Mutational analysis of an antibody Fv directed against a thioredoxin family protein

The target is a thioredoxin family protein from an Anaerolineae bacterium.

Target sequence: MRIKVFGVGCAACRRMVADVQRILEKNGWTHLEVEYIQDVERIMEYHVMSTPALVIDDQVVMVGYRGPSKIEQAIRDSLQNLS

Starting Fv, with heavy chain (HC) and light chain (LC) each numbered sequentially: VH: EVQLVESGGGLIQPGGSLRLSCAASGLTVSDYYMSWVRQAPGKGLEWVSVISDADIIYYADSVKGRFTISRDNSKNTLYLQMNSLRAEDTAVYYCARLNGYFDSWGQGTLVTVSS VL: DIQMTQSPSSLSASVGDRVTITCQASQDIYDFLNWYQQKPGKAPKLLIYDADTLHTGVPSRFSGSGSGTDFTFTISSLQPEDIATYYCQQGLISPLTFGQGTRLEIK

The two are predicted to dock like this:
Amino acid sequence: MRIKVFGVGCAACRRMVADVQRILEKNGWTHLEVEYIQDVERIMEYHVMSTPALVIDDQVVMVGYRGPSKIEQAIRDSLQNLS
Amino acid sequence: EVQLVESGGGLIQPGGSLRLSCAASGLTVSDYYMSWVRQAPGKGLEWVSVISDADIIYYADSVKGRFTISRDNSKNTLYLQMNSLRAEDTAVYYCARLNGYFDSWGQGTLVTVSS
Amino acid sequence: DIQMTQSPSSLSASVGDRVTITCQASQDIYDFLNWYQQKPGKAPKLLIYDADTLHTGVPSRFSGSGSGTDFTFTISSLQPEDIATYYCQQGLISPLTFGQGTRLEIK
């Protein structure tokens, strides 16, 4: 499972990265890491229409910062789909 | 209060060019994703283009290579340069702010492409 | 591209009726589904974003539900001023796409 945050350095983008890191630590998912992608060409490749965007296993699962509860649910839903 | 005011619409022949403007007040266009959405007479809504706060730009396939979105931050104004116009480009063109959803819309400006 | 299909294309209802409109996405859009109202000759107006969140100033008779691919828009008690065309729209990825619209009329 590969977790990426897309954004070009905005405060909400950095907050999403920090929230993902905190969620991974809190739930004991320390084998997972978040990659922060700021490269415009890579952002466009995923057709992202709002930043920050949360991308899990090459799927855009969230656009815009929606808060830590929704971020955690998106990660949990993706983990359940892998089982 | 956010206001978006479109201008520059009119009647043009096929193959012609037209530039639409969207003057904004109550928001700074460079802080947001700004978009053009169009509606052919009697038809539904069709997204046309968006420019991000980081100058990331997307176009609908139907307009790629013919339309150019831009902004002038000193005038707080969004533009749509439309070249090689076709009859199917006939529509009301709306300027809108995109925050994951279109929360502010202008009144629209009509573009008619007809011989 | 994500295709958005609304049902029905049009409907007539009486004042006070409960009105339901559905929207189906061709792939999972999670909760990134928005609803707009457009009255004749006017720009669209945002009613609901993220499937179920009312935009500021929108009357509480409007509501939305759903996630994934199947979404529902409801007017709990239809009012005369609710005559409009309603659109759903996915806000997840480019190209942003709208449903074809549902024209609502009062009997």
């Amino acid at each position: 499972m590969r977790i990426k945050v897309f954004g070009v350095g905005c405060a909400a983008c950095r907050r999403m990265v920090a929230d993902v890191q905190r969620i991974l630590e809190k739930n004991g998912w320390t084998h997972l890491e978040v990659e922060y992608i700021q490269d415009v060409e890579r952002i466009m490749e995923y057709h992202v229409m709002s930043t920050p965007a949360l991308v899990i296993d090459d799927q855009v699962v969230m656009v815009g910062y929606r808060g830590p509860s929704k971020i955690e649910q998106a990660i949990r839903d993706s983990l359940q789909n892998l089982s | 209060e956010v206001q978006l005011v479109e201008s520059g619409g009119g009647l043009i022949q096929p193959g012609g060019s037209l530039r639409l403007s969207c003057a904004a007040s109550g928001l700074t266009v460079s802080d947001y994703y700004m978009s053009w959405v169009r509606q052919a007479p009697g038809k539904g809504l069709e997204w046309v283009s968006v420019i991000s706060d980081a100058d990331i730009i997307y176009y609908a396939d139907s307009v790629k290579g013919r339309f150019t979105i831009s902004r002038d931050n000193s005038k707080n104004t969004l533009y749509l340069q439309m070249n090689s116009l076709r009859a199917e480009d006939t529509a009301v063109y709306y300027c809108a702010r995109l925050n994951g959803y279109f929360d502010s819309w202008g009144q629209g400006t009509l573009v008619t492409v007809s011989s | 591209d994500i295709q958005m299909t609304q049902s029905p294309s049009s409907l007539s209802a009486s004042v006070g009726d409960r009105v339901t409109i559905t929207c189906q996405a061709s792939q999972d859009i999670y909760d990134f589904l928005n609803w707009y109202q457009q009255k004749p000759g006017k720009a669209p107006k945002l009613l609901i974003y993220d499937a179920d969140t009312l935009h500021t100033g929108v009357p509480s008779r409007f509501s939305g539900s759903g996630s994934g691919t199947d979404f529902t828009f409801t007017i709990s008690s239809l009012q005369p001023e609710d005559i409009a065309t309603y659109y759903c729209q996915q806000g997840l990825i480019s190209p942003l796409t709208f449903g074809q619209g549902t024209r609502l009329e009062i009997k």

All structures and effects on binding described here are computed, not measured.

The first design mutates LC Ser94 to Leu. In CDR-L3, this serine rests against target His47 and Met49 and forms a backbone-to-backbone hydrogen bond with His47. The mutation likely disfavors complex formation to a large degree. No reliable binding mode emerges, possibly because leucine is too bulky where the two backbones meet.

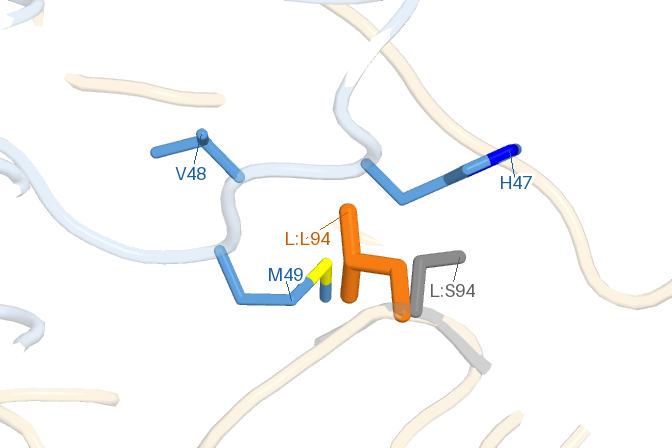
LC Ser94 to Leu, overlaid on the earlier pose near target His47 and Met49, with the old side chain gray, the new one orange and target residues blue. Dashes in these pictures mark polar contacts in a single prediction; the text follows the consensus of the predictions, so the two can differ.

The next design changes LC Gly91 to Asp, at a CDR-L3 position that only grazes target Val63. Binding-wise, the variant is predicted to be severely impaired. The model cannot place it with confidence, which suggests that a charged side chain fits poorly beside this hydrophobic residue.

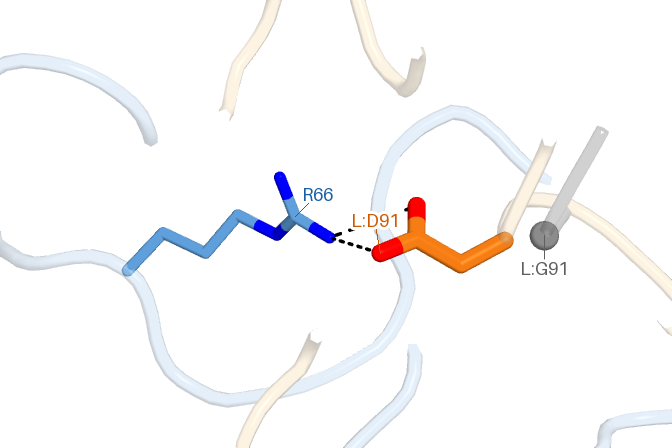
LC Gly91 to Asp, shown with target Arg66.

HC Tyr58 to Lys is then paired with LC Ile93 to Leu. The CDR-H2 tyrosine lies against target Met44, His47, Val48 and Met49 and hydrogen bonds to the Val48 backbone, while the isoleucine contacts target Val60. As a result of these mutations, much of the predicted affinity is lost. No dependable pose is found. Lysine may be a poor substitute for the ring, but the two effects cannot be separated.

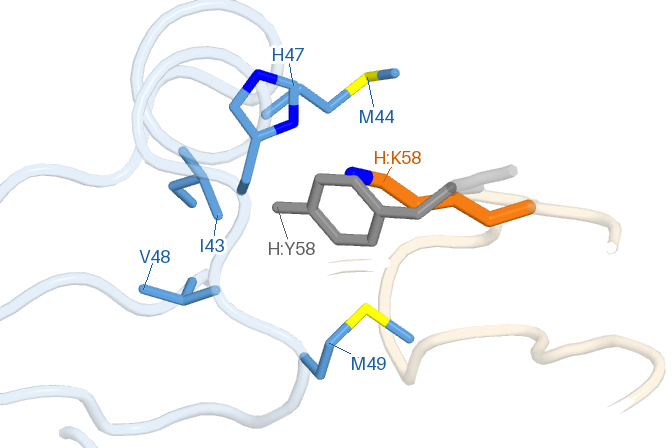
HC Tyr58 to Lys, with target Met44, His47, Val48 and Met49.

Another design combines HC Tyr58 to Trp with HC Asn99 to Phe, in CDR-H3, where the asparagine brushes target Arg66. This variant probably binds about as well as the starting Fv. Trp58 retains target Val48 and Met49, Phe99 finds no steady partner, and HC Tyr33 gains a hydrogen bond to the Met49 backbone. Another aromatic ring thus seems tolerable at position 58, although neither mutation is retained.

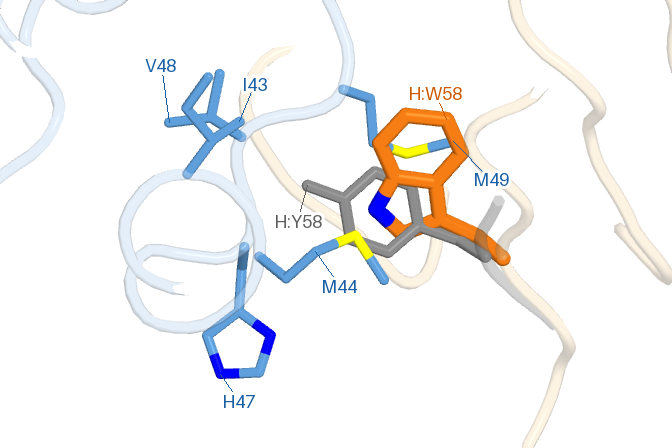
HC Tyr58 to Trp, beside target residues Ile43, Met44 and His47 to Met49.

In CDR-L1, LC Tyr30 to Lys and LC Phe32 to Met are introduced together. The tyrosine contacts target Val61, and the phenylalanine target Met62, Val63 and Arg66. The variant is predicted to be a stronger binder than the starting Fv and becomes the best design so far. Lys30 touches the target only lightly, whereas Met32 extends along the strand from Val60 to Val63, which a flexible side chain may follow better than a ring. Elsewhere, HC Tyr33 reaches target Thr51, HC Leu98 reaches Met49 and LC Ile93 reaches His47, while HC Tyr58 loses Met44 and Val48. Neither mutation can be credited alone.

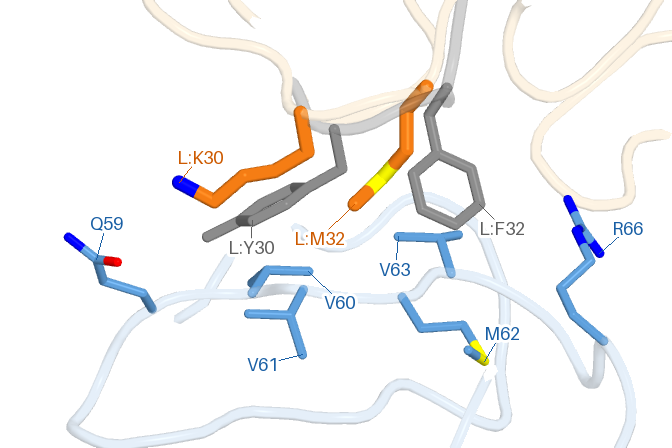
LC Tyr30 to Lys and LC Phe32 to Met, with target Gln59 to Val63 and Arg66.

On this background, the next design carries HC Val50 to Thr and HC Tyr58 to Leu. Both original residues contact target Met49, and the tyrosine also meets His47. The pair likely disfavors complex formation. Both replacements keep Met49, but Leu58 misses His47, and LC Met32 loses target Val61. The loss of the ring or the added polarity beside Met49 could be responsible.

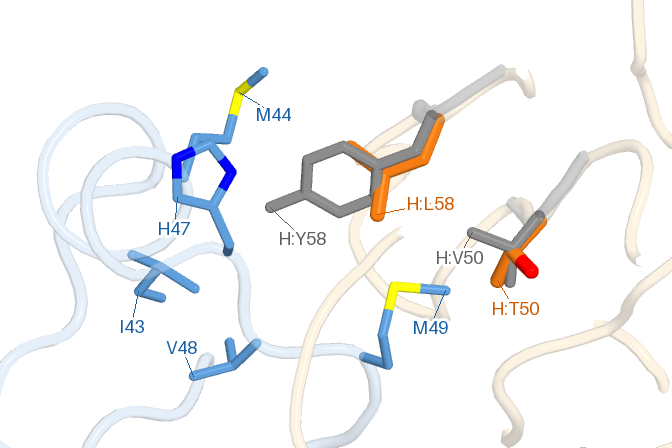
HC Val50 to Thr and HC Tyr58 to Leu, near target His47, Val48 and Met49.

HC Tyr58 to Ser is next combined with HC Gly100 to Ile, replacing the ring on target His47 and Met49 and a CDR-H3 glycine that skims Ser50, Val63 and Arg66. In terms of predicted binding, the variant is impaired. Ser58 makes no lasting contact, and Ile100 meets target Gly64. Although LC Asp50 gains a salt bridge to target Lys70, heavy-chain contacts with Val8, Ile43 and Thr51 disappear, suggesting that the Fv shifts.

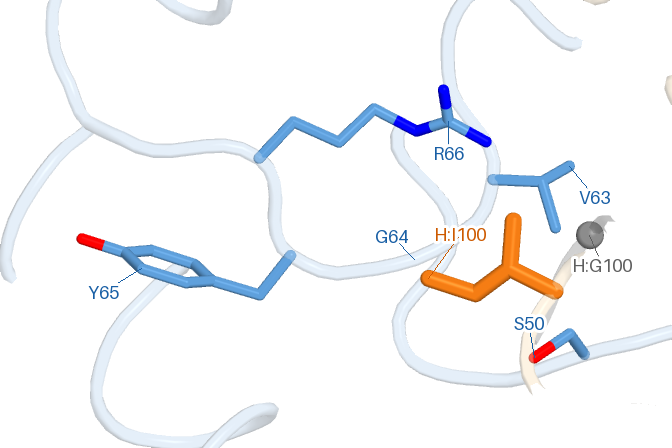
HC Gly100 to Ile, with target Ser50 and Val63 to Arg66.

The following design mutates HC Tyr33 to Trp and HC Asp55 to Gly. The CDR-H1 tyrosine covers target Met49, Ser50 and Thr51, while the CDR-H2 aspartate has no stable contact. Predicted affinity rises greatly as a result, and both mutations enter the best design so far. Trp33 covers the same loop and adds a hydrogen bond to Thr51, and HC Tyr58 recovers target Met44 and Val48, including the backbone hydrogen bond. The broader indole ring is a plausible cause, but Gly55, though still out of contact, may help by letting CDR-H2 settle.

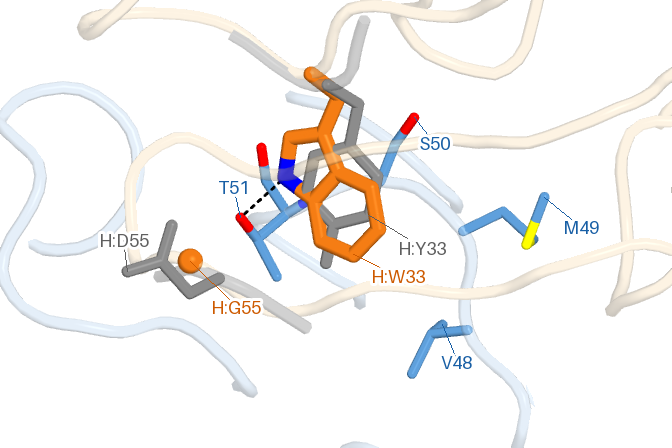
HC Tyr33 to Trp and HC Asp55 to Gly, with the target loop from Val48 to Thr51.

LC Tyr49 to Glu alters a framework residue in marginal contact with target Arg66. The variant probably binds the target better, and it becomes the best design so far. Glu49 has no steady partner, so contacts do not explain the gain. Longer-range attraction to the positively charged Arg66 is one possibility.

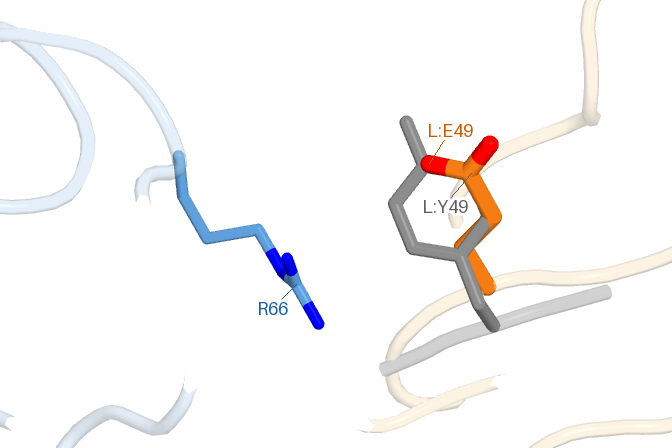
LC Tyr49 to Glu, shown with target Arg66.

In CDR-L2, LC Asp52 to Tyr replaces a residue that scarcely reaches target Lys70. The variant is predicted to bind much like the best design so far and is not adopted. Tyr52 makes no persistent contact, consistent with a peripheral position.

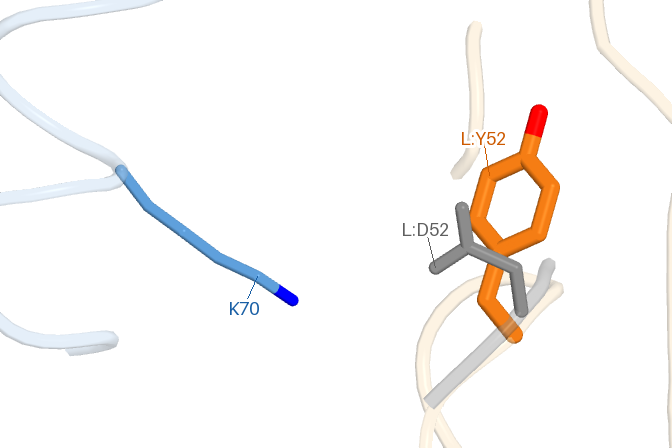
LC Asp52 to Tyr, shown with target Lys70.

The neighboring mutation, LC Thr53 to Val, also affects a residue in faint contact with target Lys70. It likely leaves complex formation unaffected and is set aside. Valine keeps the same light touch, so the hydroxyl appears dispensable.

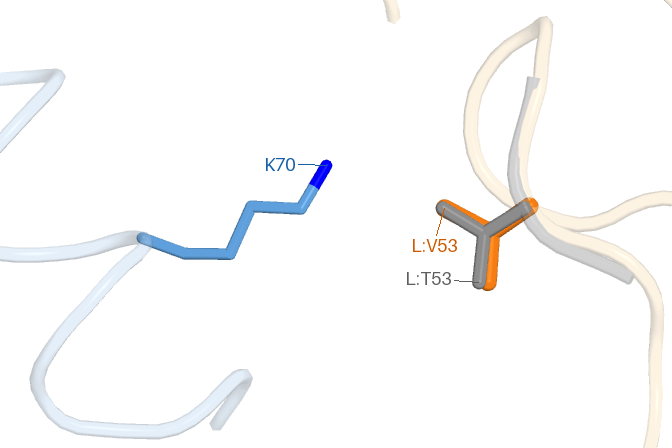
LC Thr53 to Val, shown with target Lys70.

HC Tyr101 to Glu is then joined with LC Thr53 to Gly. The CDR-H3 tyrosine lies against target Arg66, and the threonine grazes Lys70. Binding-wise, the modelled variant is impaired. Glu101 forms a salt bridge with Arg66 and LC Asp31 forms one with Lys70, while Gly53 loses contact. An exposed ion pair may be worth less than a ring against arginine, though the glycine could also contribute.

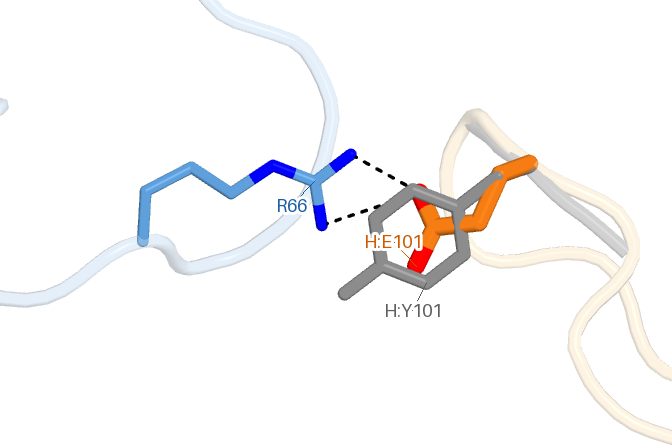
HC Tyr101 to Glu, shown with target Arg66.

Another design pairs HC Trp33 to Leu with LC Gly91 to Ile. The tryptophan spans target Met49 to Thr51 and hydrogen bonds to Thr51, and the glycine lies just within reach of Val63. These mutations cause a large loss of predicted affinity. Leu33 keeps only Ser50, and Ile91 merely brushes Val63 and Arg66. CDR-H3 also loses backbone hydrogen bonds that the best design so far makes, from HC Asn99 to target Arg66 and from HC Gly100 to Ser50. Leucine probably covers too little of the loop, and Ile91, like the earlier aspartate, may lack room.

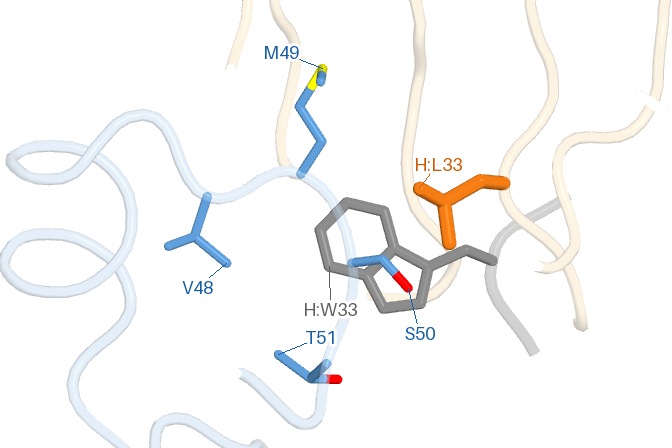
HC Trp33 to Leu, with target Val48 to Thr51.

HC Gly100 to Ala is tested with LC Leu92 to Phe. The glycine makes the backbone hydrogen bond to target Ser50, and the leucine rests on Val60. The variant probably binds far worse. Phe92 keeps Val60, but Ala100 loses the hydrogen bond, HC Asn99 and Tyr101 lose their hold on target Arg66, and LC Met32 loses Val60. Together with the Ile100 design, this suggests that a side chain at position 100 disturbs CDR-H3, although neither design isolates the effect.

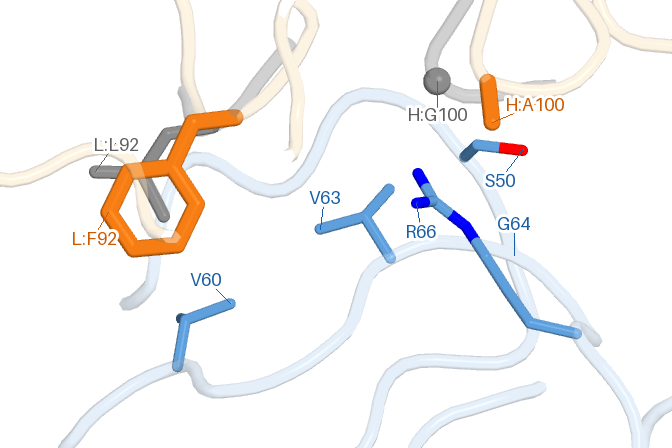
HC Gly100 to Ala and LC Leu92 to Phe, with target Ser50, Val60, Val63 and Arg66.

HC Val50 to Phe and HC Ile56 to Val change the CDR-H2 residues that contact, respectively, target Met49 and the helix bearing Val40, Ile43 and Met44. The variant is predicted to be a much weaker binder than the best design so far. Phe50 only grazes Val48, and Val56 retains Met44 alone. HC Trp47 loses Met49, and HC Tyr58 loses His47 and its hydrogen bond to Val48. Phenylalanine may crowd the site around Met49, while valine may be too short to span the helix.

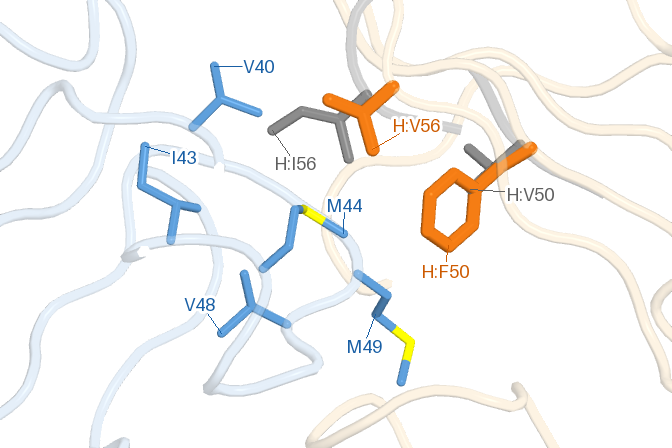
HC Val50 to Phe and HC Ile56 to Val, with target Val40, Ile43, Met44, Val48 and Met49.

The best design overall carries HC Tyr33 to Trp, HC Asp55 to Gly, LC Tyr30 to Lys, LC Phe32 to Met and LC Tyr49 to Glu. It is predicted to bind far better than the starting Fv, with a confidently modelled interface.

Its sequence: VH: EVQLVESGGGLIQPGGSLRLSCAASGLTVSDYWMSWVRQAPGKGLEWVSVISDAGIIYYADSVKGRFTISRDNSKNTLYLQMNSLRAEDTAVYYCARLNGYFDSWGQGTLVTVSS VL: DIQMTQSPSSLSASVGDRVTITCQASQDIKDMLNWYQQKPGKAPKLLIEDADTLHTGVPSRFSGSGSGTDFTFTISSLQPEDIATYYCQQGLISPLTFGQGTRLEIK

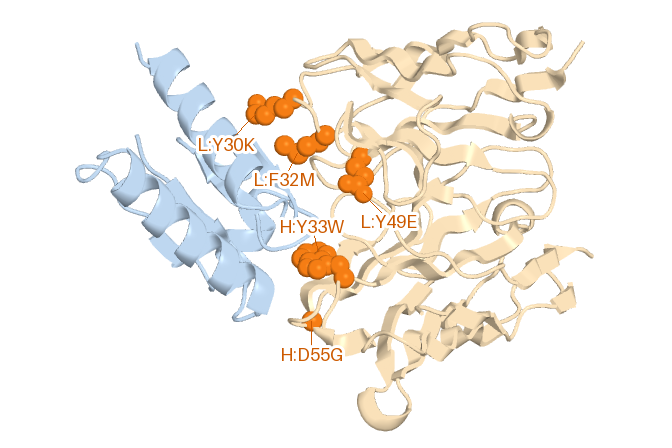
The whole final complex, with the target pale blue, the binder pale orange and side chains that differ from the start as orange spheres.

The predictions favor a binder that encloses target Met49 with largely nonpolar residues, here HC Trp33, Trp47, Val50 and Leu98 and LC Leu96. The surrounding loop, His47 to Thr51, suits aromatic side chains able to donate hydrogen bonds, with tryptophan at HC 33 and tyrosine, or perhaps tryptophan, at HC 58. The target helix is served by HC Ile56, and the Val60 to Val63 strand by flexible or aliphatic side chains such as LC Met32 and Leu92. Target Arg66 appears to prefer the ring of HC Tyr101 with acidic residues nearby, namely LC Asp50, its salt-bridge partner, and LC Glu49.

The predictions also favor keeping LC Gly91, LC Ser94 and, less certainly, HC Gly100 small. Subject to the ambiguity of paired mutations, they argue against bulk at HC 50, shortening HC Ile56, and removing the rings at HC 33, 58 and 101. The substitutions tried at LC 52 and 53, near target Lys70, offer no predicted gain.